# Substitutions in a minibinder against a DUF2007 domain

The target is a DUF2007 domain-containing protein from Betaproteobacteria.

Target sequence: MLTRIYAAQSCPEAEIVISLLRVDGLHPLDLERSPNVCLAGADLWYYVRIPTDEVEAARNILRSTGFERGLA

Starting binder, 91 residues: SDDLEAILRILSEYKASGKLNPKDRIEALRELSEEFGFDEEFVAEVEELLEKGEKDTKKFREIRRKALKKPGHSPIAALYLVAFLFALAAQ

Predicted starting complex, target first:
Amino acid sequence: MLTRIYAAQSCPEAEIVISLLRVDGLHPLDLERSPNVCLAGADLWYYVRIPTDEVEAARNILRSTGFERGLA
Amino acid sequence: SDDLEAILRILSEYKASGKLNPKDRIEALRELSEEFGFDEEFVAEVEELLEKGEKDTKKFREIRRKALKKPGHSPIAALYLVAFLFALAAQ
Repeated sequence: MLTRIYAAQSCPEAEIVISLLRVDGLHPLDLERSPNVCLAGADLWYYVRIPTDEVEAARNILRSTGFERGLA
Repeated sequence: SDDLEAILRILSEYKASGKLNPKDRIEALRELSEEFGFDEEFVAEVEELLEKGEKDTKKFREIRRKALKKPGHSPIAALYLVAFLFALAAQ
């Protein structure tokens, strides 16, 4: 089961978040295999999804590396 | 942070070119190392990983650990740099 962990404002931002989590051994979903794009008002969002049992570890990593703004 | 913004800018520039060939990856690495002050030994080790298309996350964690222990390196820049390098290697 997958959970949305982060909403990025650009594709490069989402790619960095995914790589950051993967280097630490977590398993976020690839953007290419799952369209994680959603229109919110006039903006496009790139959602990072991760197995639900990895959410707490992912939130801690993202908070400590300056990605708290987009945390879901 | 200024470090994250710099990394996102460089990644966006190489992604906008339509592809990331090996020469572009090494240029991105060298631009980052000049900006963040990484030494030549670190840069050479990372270039080897990029040329091989290394995908073992343990290798990238080891590189990160070495970068975090060197005096003069920003801890947060090392985290972003290694994430950026892994994204490039996964191409």

All structures and effects here are computed by comparing predicted interfaces, and none is measured.

## Binder helices 5 and 1

If we introduce A83Y into the starting binder, our first incumbent, we see looser predicted binding. A83, on helix 5, packs against the target's S19 and L20. The mutant has no reliable docking, so one can only infer that a large side chain crowds this close approach.

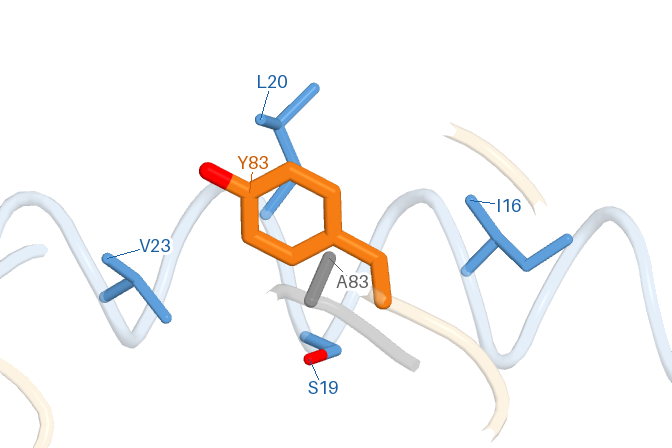
A83Y beside the target's I16, S19, L20 and V23, with the old side chain gray, the new one orange and target residues blue. These views use one predicted model apiece and draw its polar contacts as dashes; the text counts only contacts that most of the models share.

L8F on the binder: predicted binding down against the incumbent. L8, on helix 1, lies against the target's P12, E13 and I16. The complex becomes uncertain with phenylalanine, whose rigid ring may fit this patch less well than branched leucine.

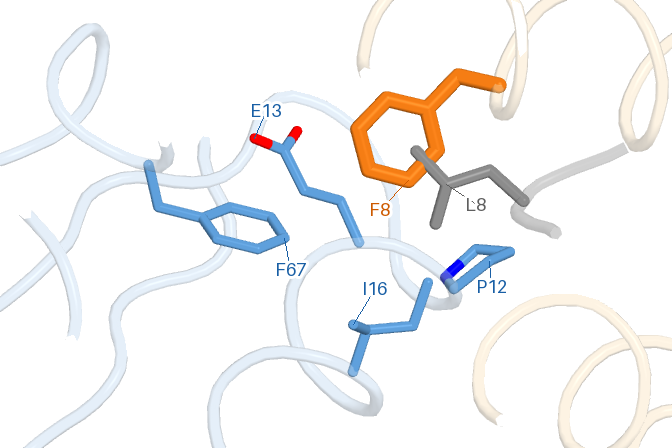
L8F with the target's P12, E13, I16 and F67.

The binder bearing L8K+R61V is predicted to engage the target less tightly than the incumbent does. Lysine brings a charge to the largely nonpolar contact of L8. On helix 4, R61 packs on the target's V23 and hydrogen-bonds to its backbone, a bond valine's side chain cannot make. No dependable pose emerges, and either substitution could be responsible.

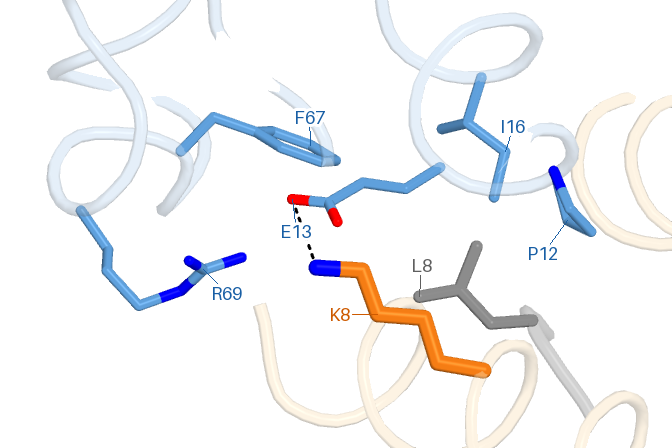
L8K with the target's P12, E13, I16, F67 and R69.

It seems that L11Y+K15H, placed in the incumbent, is inconsequential for predicted binding. Both sit on helix 1. L11 packs on the target's P12 and I16, whereas Y11 packs on P12 and E15 and hydrogen-bonds to E15. H15 trades lysine's salt bridge with that glutamate for a hydrogen bond. A gain and a loss may be cancelling.

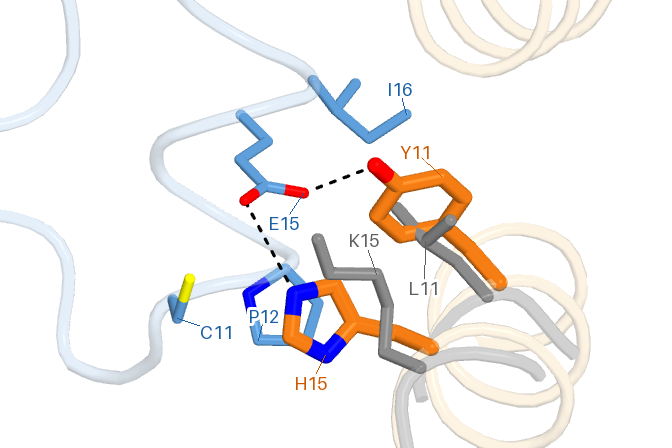
L11Y+K15H with the target's C11, P12, E15 and I16.

## Binder helices 4 and 5 around the target's S19 to D24

The complex formed by the target and the binder bearing R64I is likely looser than with the incumbent. R64, on helix 4, forms a salt bridge with the target's D24. The mutant cannot be placed with confidence, plausibly because isoleucine leaves that carboxylate without a partner.

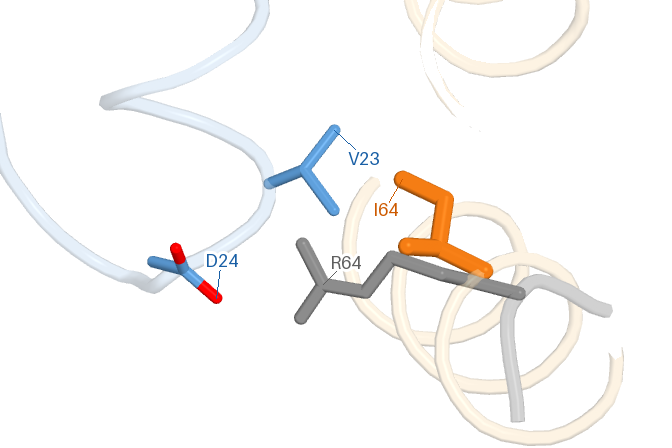
R64I laid onto the incumbent's pose, with the target's V23 and D24.

If we introduce A83L, the model gives looser binding. As with tyrosine, alanine's fit against the target's S19 and L20 gives way to an unresolved complex. Since aliphatic and aromatic replacements both fare worse, size is the likely problem.

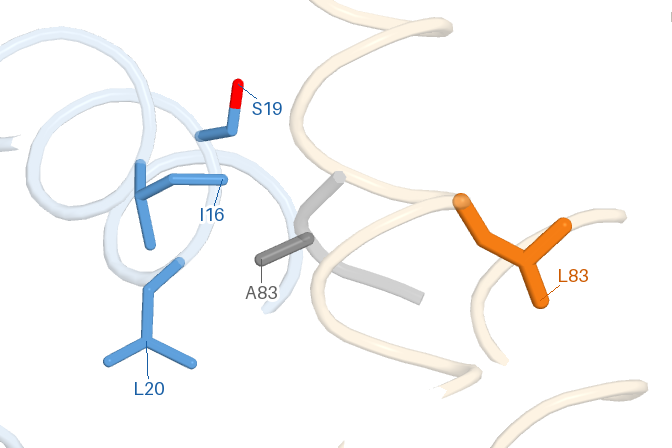
A83L laid onto the incumbent's pose, with the target's I16, S19 and L20.

F86T on the binder: computed binding down relative to the incumbent. F86, on helix 5, covers the target's S19, R22 and V23, while the mutant yields no trustworthy arrangement. Threonine is small and polar, and probably cannot replace the ring's nonpolar surface.

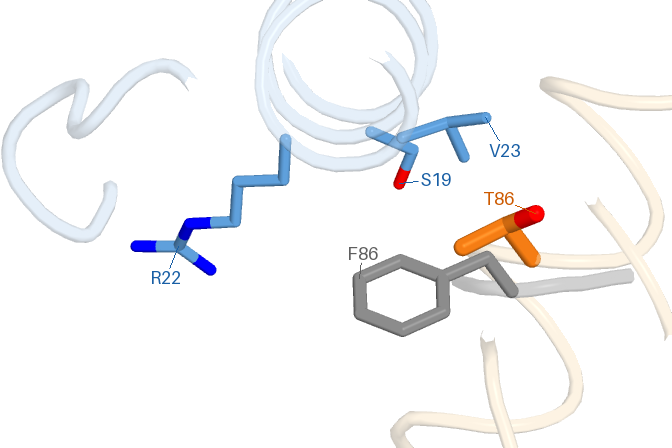
F86T with the target's S19, R22 and V23.

## The binder near the target's P12, E15 and S19

The binder bearing L11E+A87Q is expected to engage the target less tightly than the incumbent does, and its docking is unclear. Glutamate replaces leucine's packing on the target's P12 and I16 with a negative charge near the target's E15. Glutamine adds bulk on helix 5, where A87 makes a backbone hydrogen bond to the target's S19. Repulsion and crowding are both plausible, and this mutant cannot separate them.

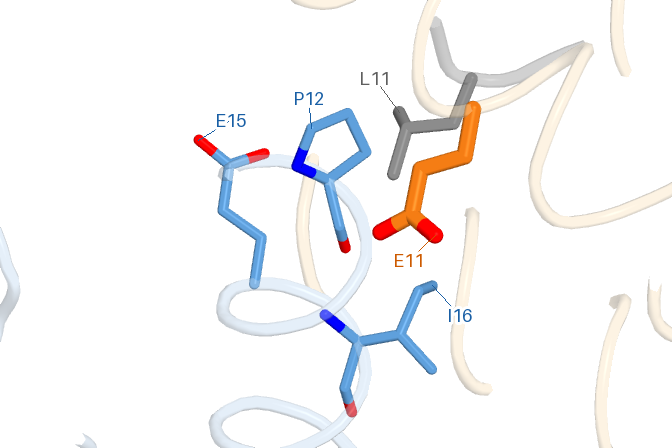
L11E laid onto the incumbent's pose, with the target's P12, E15 and I16.

It seems that L11Y alone is favorable to predicted binding, and this mutant becomes the incumbent. Y11 keeps leucine's contacts with the target's P12 and I16, and adds packing and a hydrogen bond to E15. The binder's S12 also takes over from L8 in touching P12. Tyrosine appears to suit a site where nonpolar surface borders an acid. The flat result for L11Y+K15H now suggests that histidine was offsetting this gain.

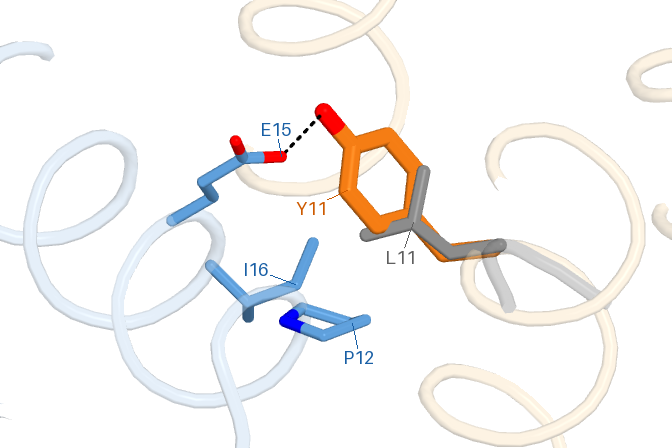
L11Y with the target's P12, E15 and I16.

## The binder near the target's V23, T65 and F67

The complex with the binder bearing F60A+L79S is likely tighter than with the incumbent, and both substitutions are carried forward. On helix 4, F60 has no consistent target contact, while A60 grazes the target's V23. On helix 5, L79 packs on the target's T65, while S79 only brushes L20 and T65. The binder's S12 and F86 lose their packing on the target's P12 and S19, respectively. These contacts do not explain the gain. Smaller side chains may let the helices settle better, but neither substitution is tested alone.

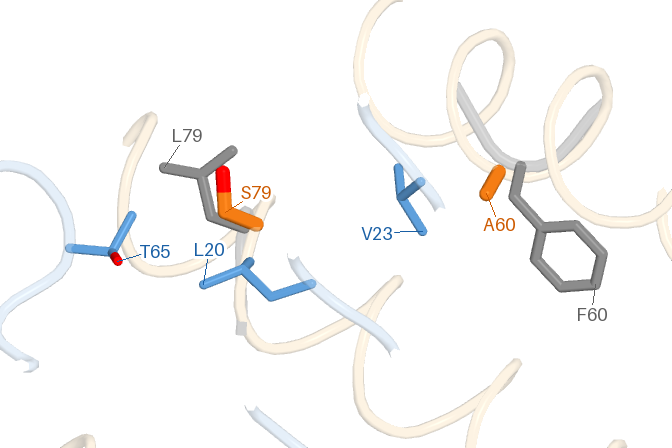
F60A+L79S with the target's L20, V23 and T65.

If we introduce L4Q+Q91I, we see much looser predicted binding, with no well-defined pose. L4, on helix 1, packs on the target's F67, while the terminal Q91 hardly reaches the target's E15. Putting a polar amide against the aromatic ring is the more obvious suspect, though the pair leaves this unsettled.

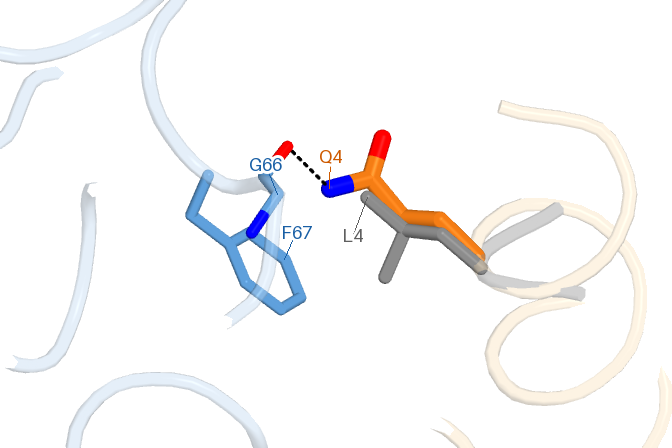
L4Q with the target's G66 and F67.

## Binder helix 1 at the target's E15

K15R on the binder: predicted binding up against the incumbent, which this mutant replaces. K15 both packs on the target's E15 and forms a salt bridge with it. R15 keeps only the bridge and comes near the target's like-charged R33, while the binder's S12 regains contact with P12. Arginine's broad guanidinium group may pair better with the carboxylate, enough to outweigh any repulsion.

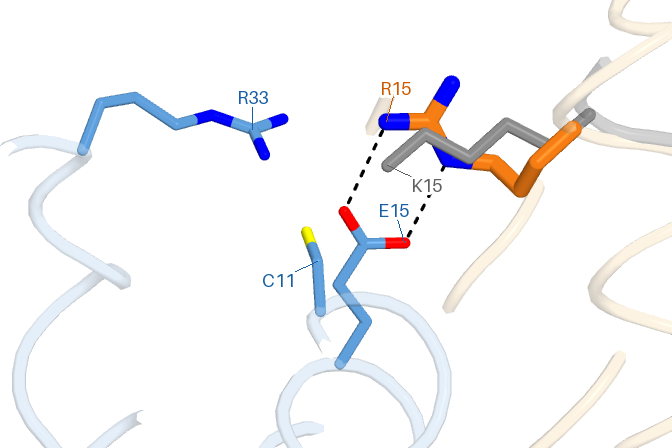
K15R with the target's C11, E15 and R33.

## Binder positions facing the target's V23 and F67

The binder bearing T57A+F86Y is modelled to engage the target far less tightly than the incumbent does. T57, on helix 4, packs on the target's V23, whereas A57 just skims R22 and V23. F86 by now only lightly touches the target's S19 and V23, and Y86 packs on both. That added contact does not translate into a better result for the pair.

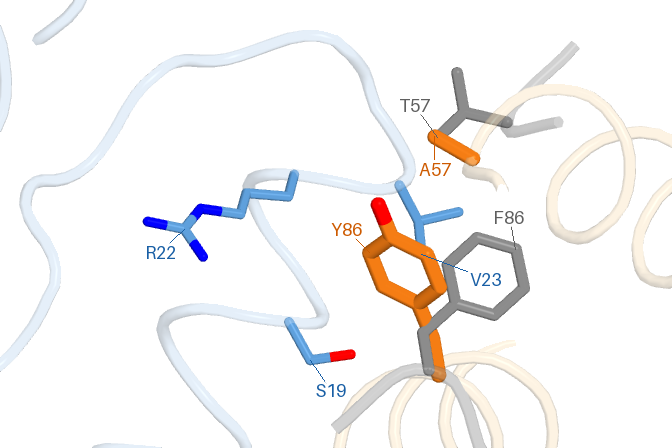
T57A+F86Y with the target's S19, R22 and V23.

It seems that L4R+F86Y, placed in the incumbent, is strongly unfavorable to predicted binding. R4 retains leucine's contact with the target's F67 and forms a salt bridge with E13, but also approaches the target's positively charged R69. Y86 packs on the target's V23, and the binder's Y80 picks up F67. Despite the new bridge, the pair loses heavily, and the blame cannot be divided from this mutant alone.

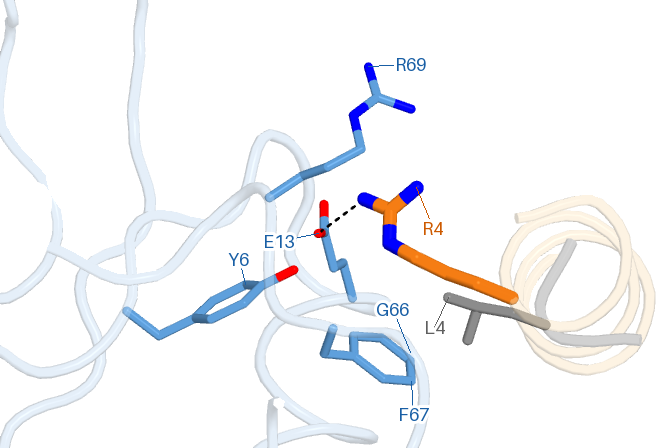
L4R with the target's Y6, E13, G66, F67 and R69.

The complex with the binder bearing only F86Y is likely much looser than with the incumbent. Y86 packs on the target's V23, and the binder's R15, S79 and Y80 gain packing on the target's E15, T65 and I16, respectively. However, the binder's L8 lets go of I16 and its V82 lets go of V23. The added hydroxyl may unsettle the fit at these nonpolar sites. F86Y could by itself account for the drop in both preceding pairs, so the effect of T57A remains unknown.

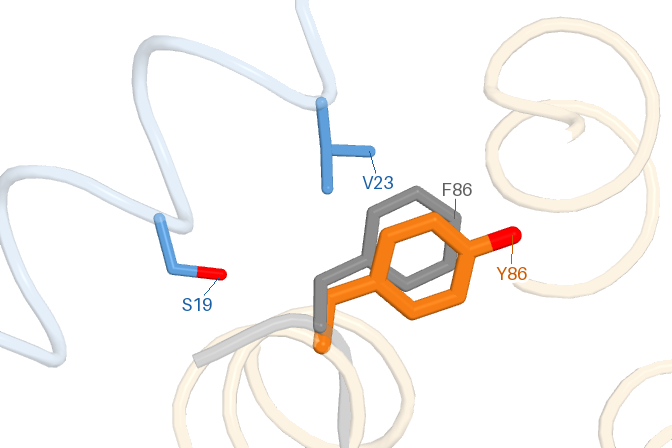
F86Y with the target's S19 and V23.

If we introduce L4R alone, we see far looser computed binding. Where leucine packs on the target's F67, R4 packs on G66 and F67, this time without a bridge to E13. The binder's L8 and Y80 also gain contact with F67. The contacts offer no clear cause, but a charged group may suit this aromatic patch poorly.

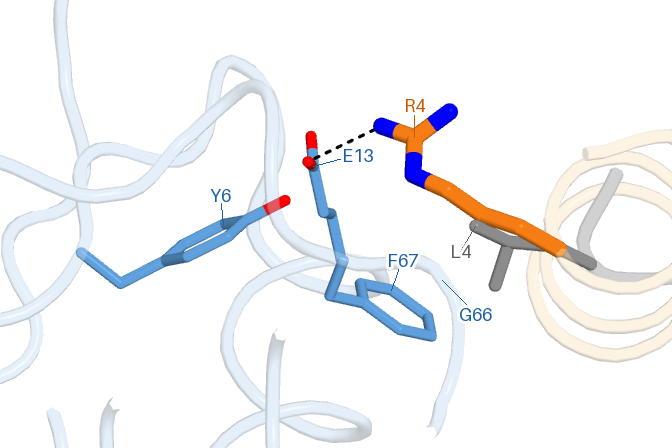
L4R with the target's Y6, E13, G66 and F67.

## Binder helix 3

E47I on the binder: predicted binding sharply down against the incumbent. E47 has no lasting contact with the target, yet the mutant's docking becomes uncertain. No interface contact explains this, and an effect on the binder's own fold is only a possibility.

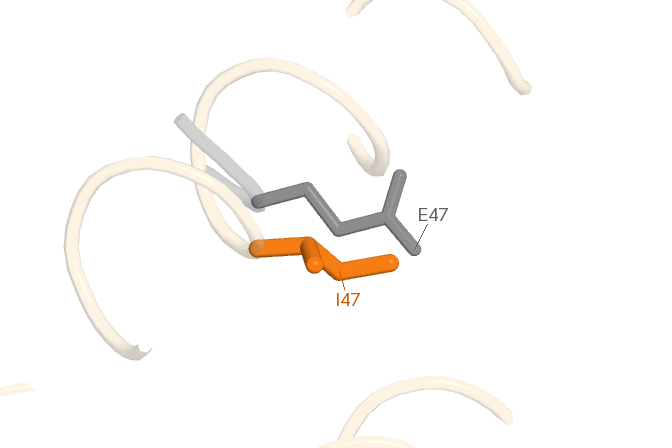
E47I laid onto the incumbent's pose, with no target residue near enough to draw.

## What the target wants

The best design carries L11Y+K15R+F60A+L79S. It is predicted to bind far better than the starting binder, through a confidently modelled interface.

Final sequence: SDDLEAILRIYSEYRASGKLNPKDRIEALRELSEEFGFDEEFVAEVEELLEKGEKDTKKAREIRRKALKKPGHSPIAASYLVAFLFALAAQ

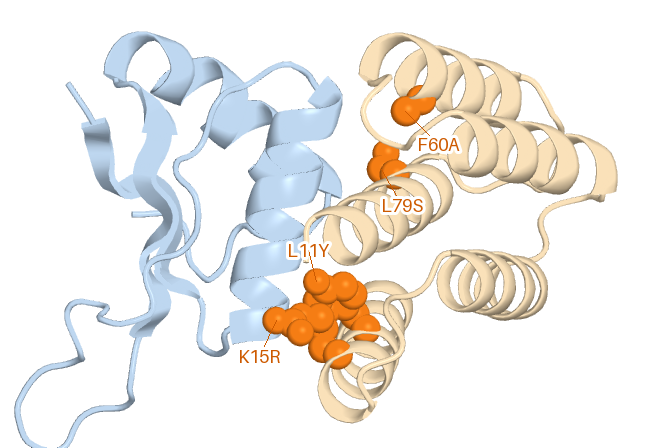
The final complex, with the target pale blue, the binder pale orange and side chains that differ from the start as orange spheres.

On binder helix 1, the predictions favor leucine at position 4, against the target's F67, and at position 8, against E13 and I16. They favor tyrosine at 11, covering the target's P12 and I16 while hydrogen-bonding to E15, and arginine at 15 to pair with the same glutamate.

On helix 4, T57, A60 and R61 gather around the target's V23, with R61 bonding to its backbone, and the predictions favor keeping R64 opposite the target's D24. On helix 5, Y80 bonds to the backbone of the target's T65, V82 packs on V23, and A83 and A87 make backbone hydrogen bonds to S19. Position 83 appears to need a small side chain. Small residues at 60 and 79 are favored as a pair, and phenylalanine is preferred at 86 even though its final contact is slight.

The predictions argue against arginine at binder position 4, phenylalanine at 8, bulk at 83, isoleucine at 64, and threonine or tyrosine at 86. They also favor leaving E47 in place, although it lies away from the interface.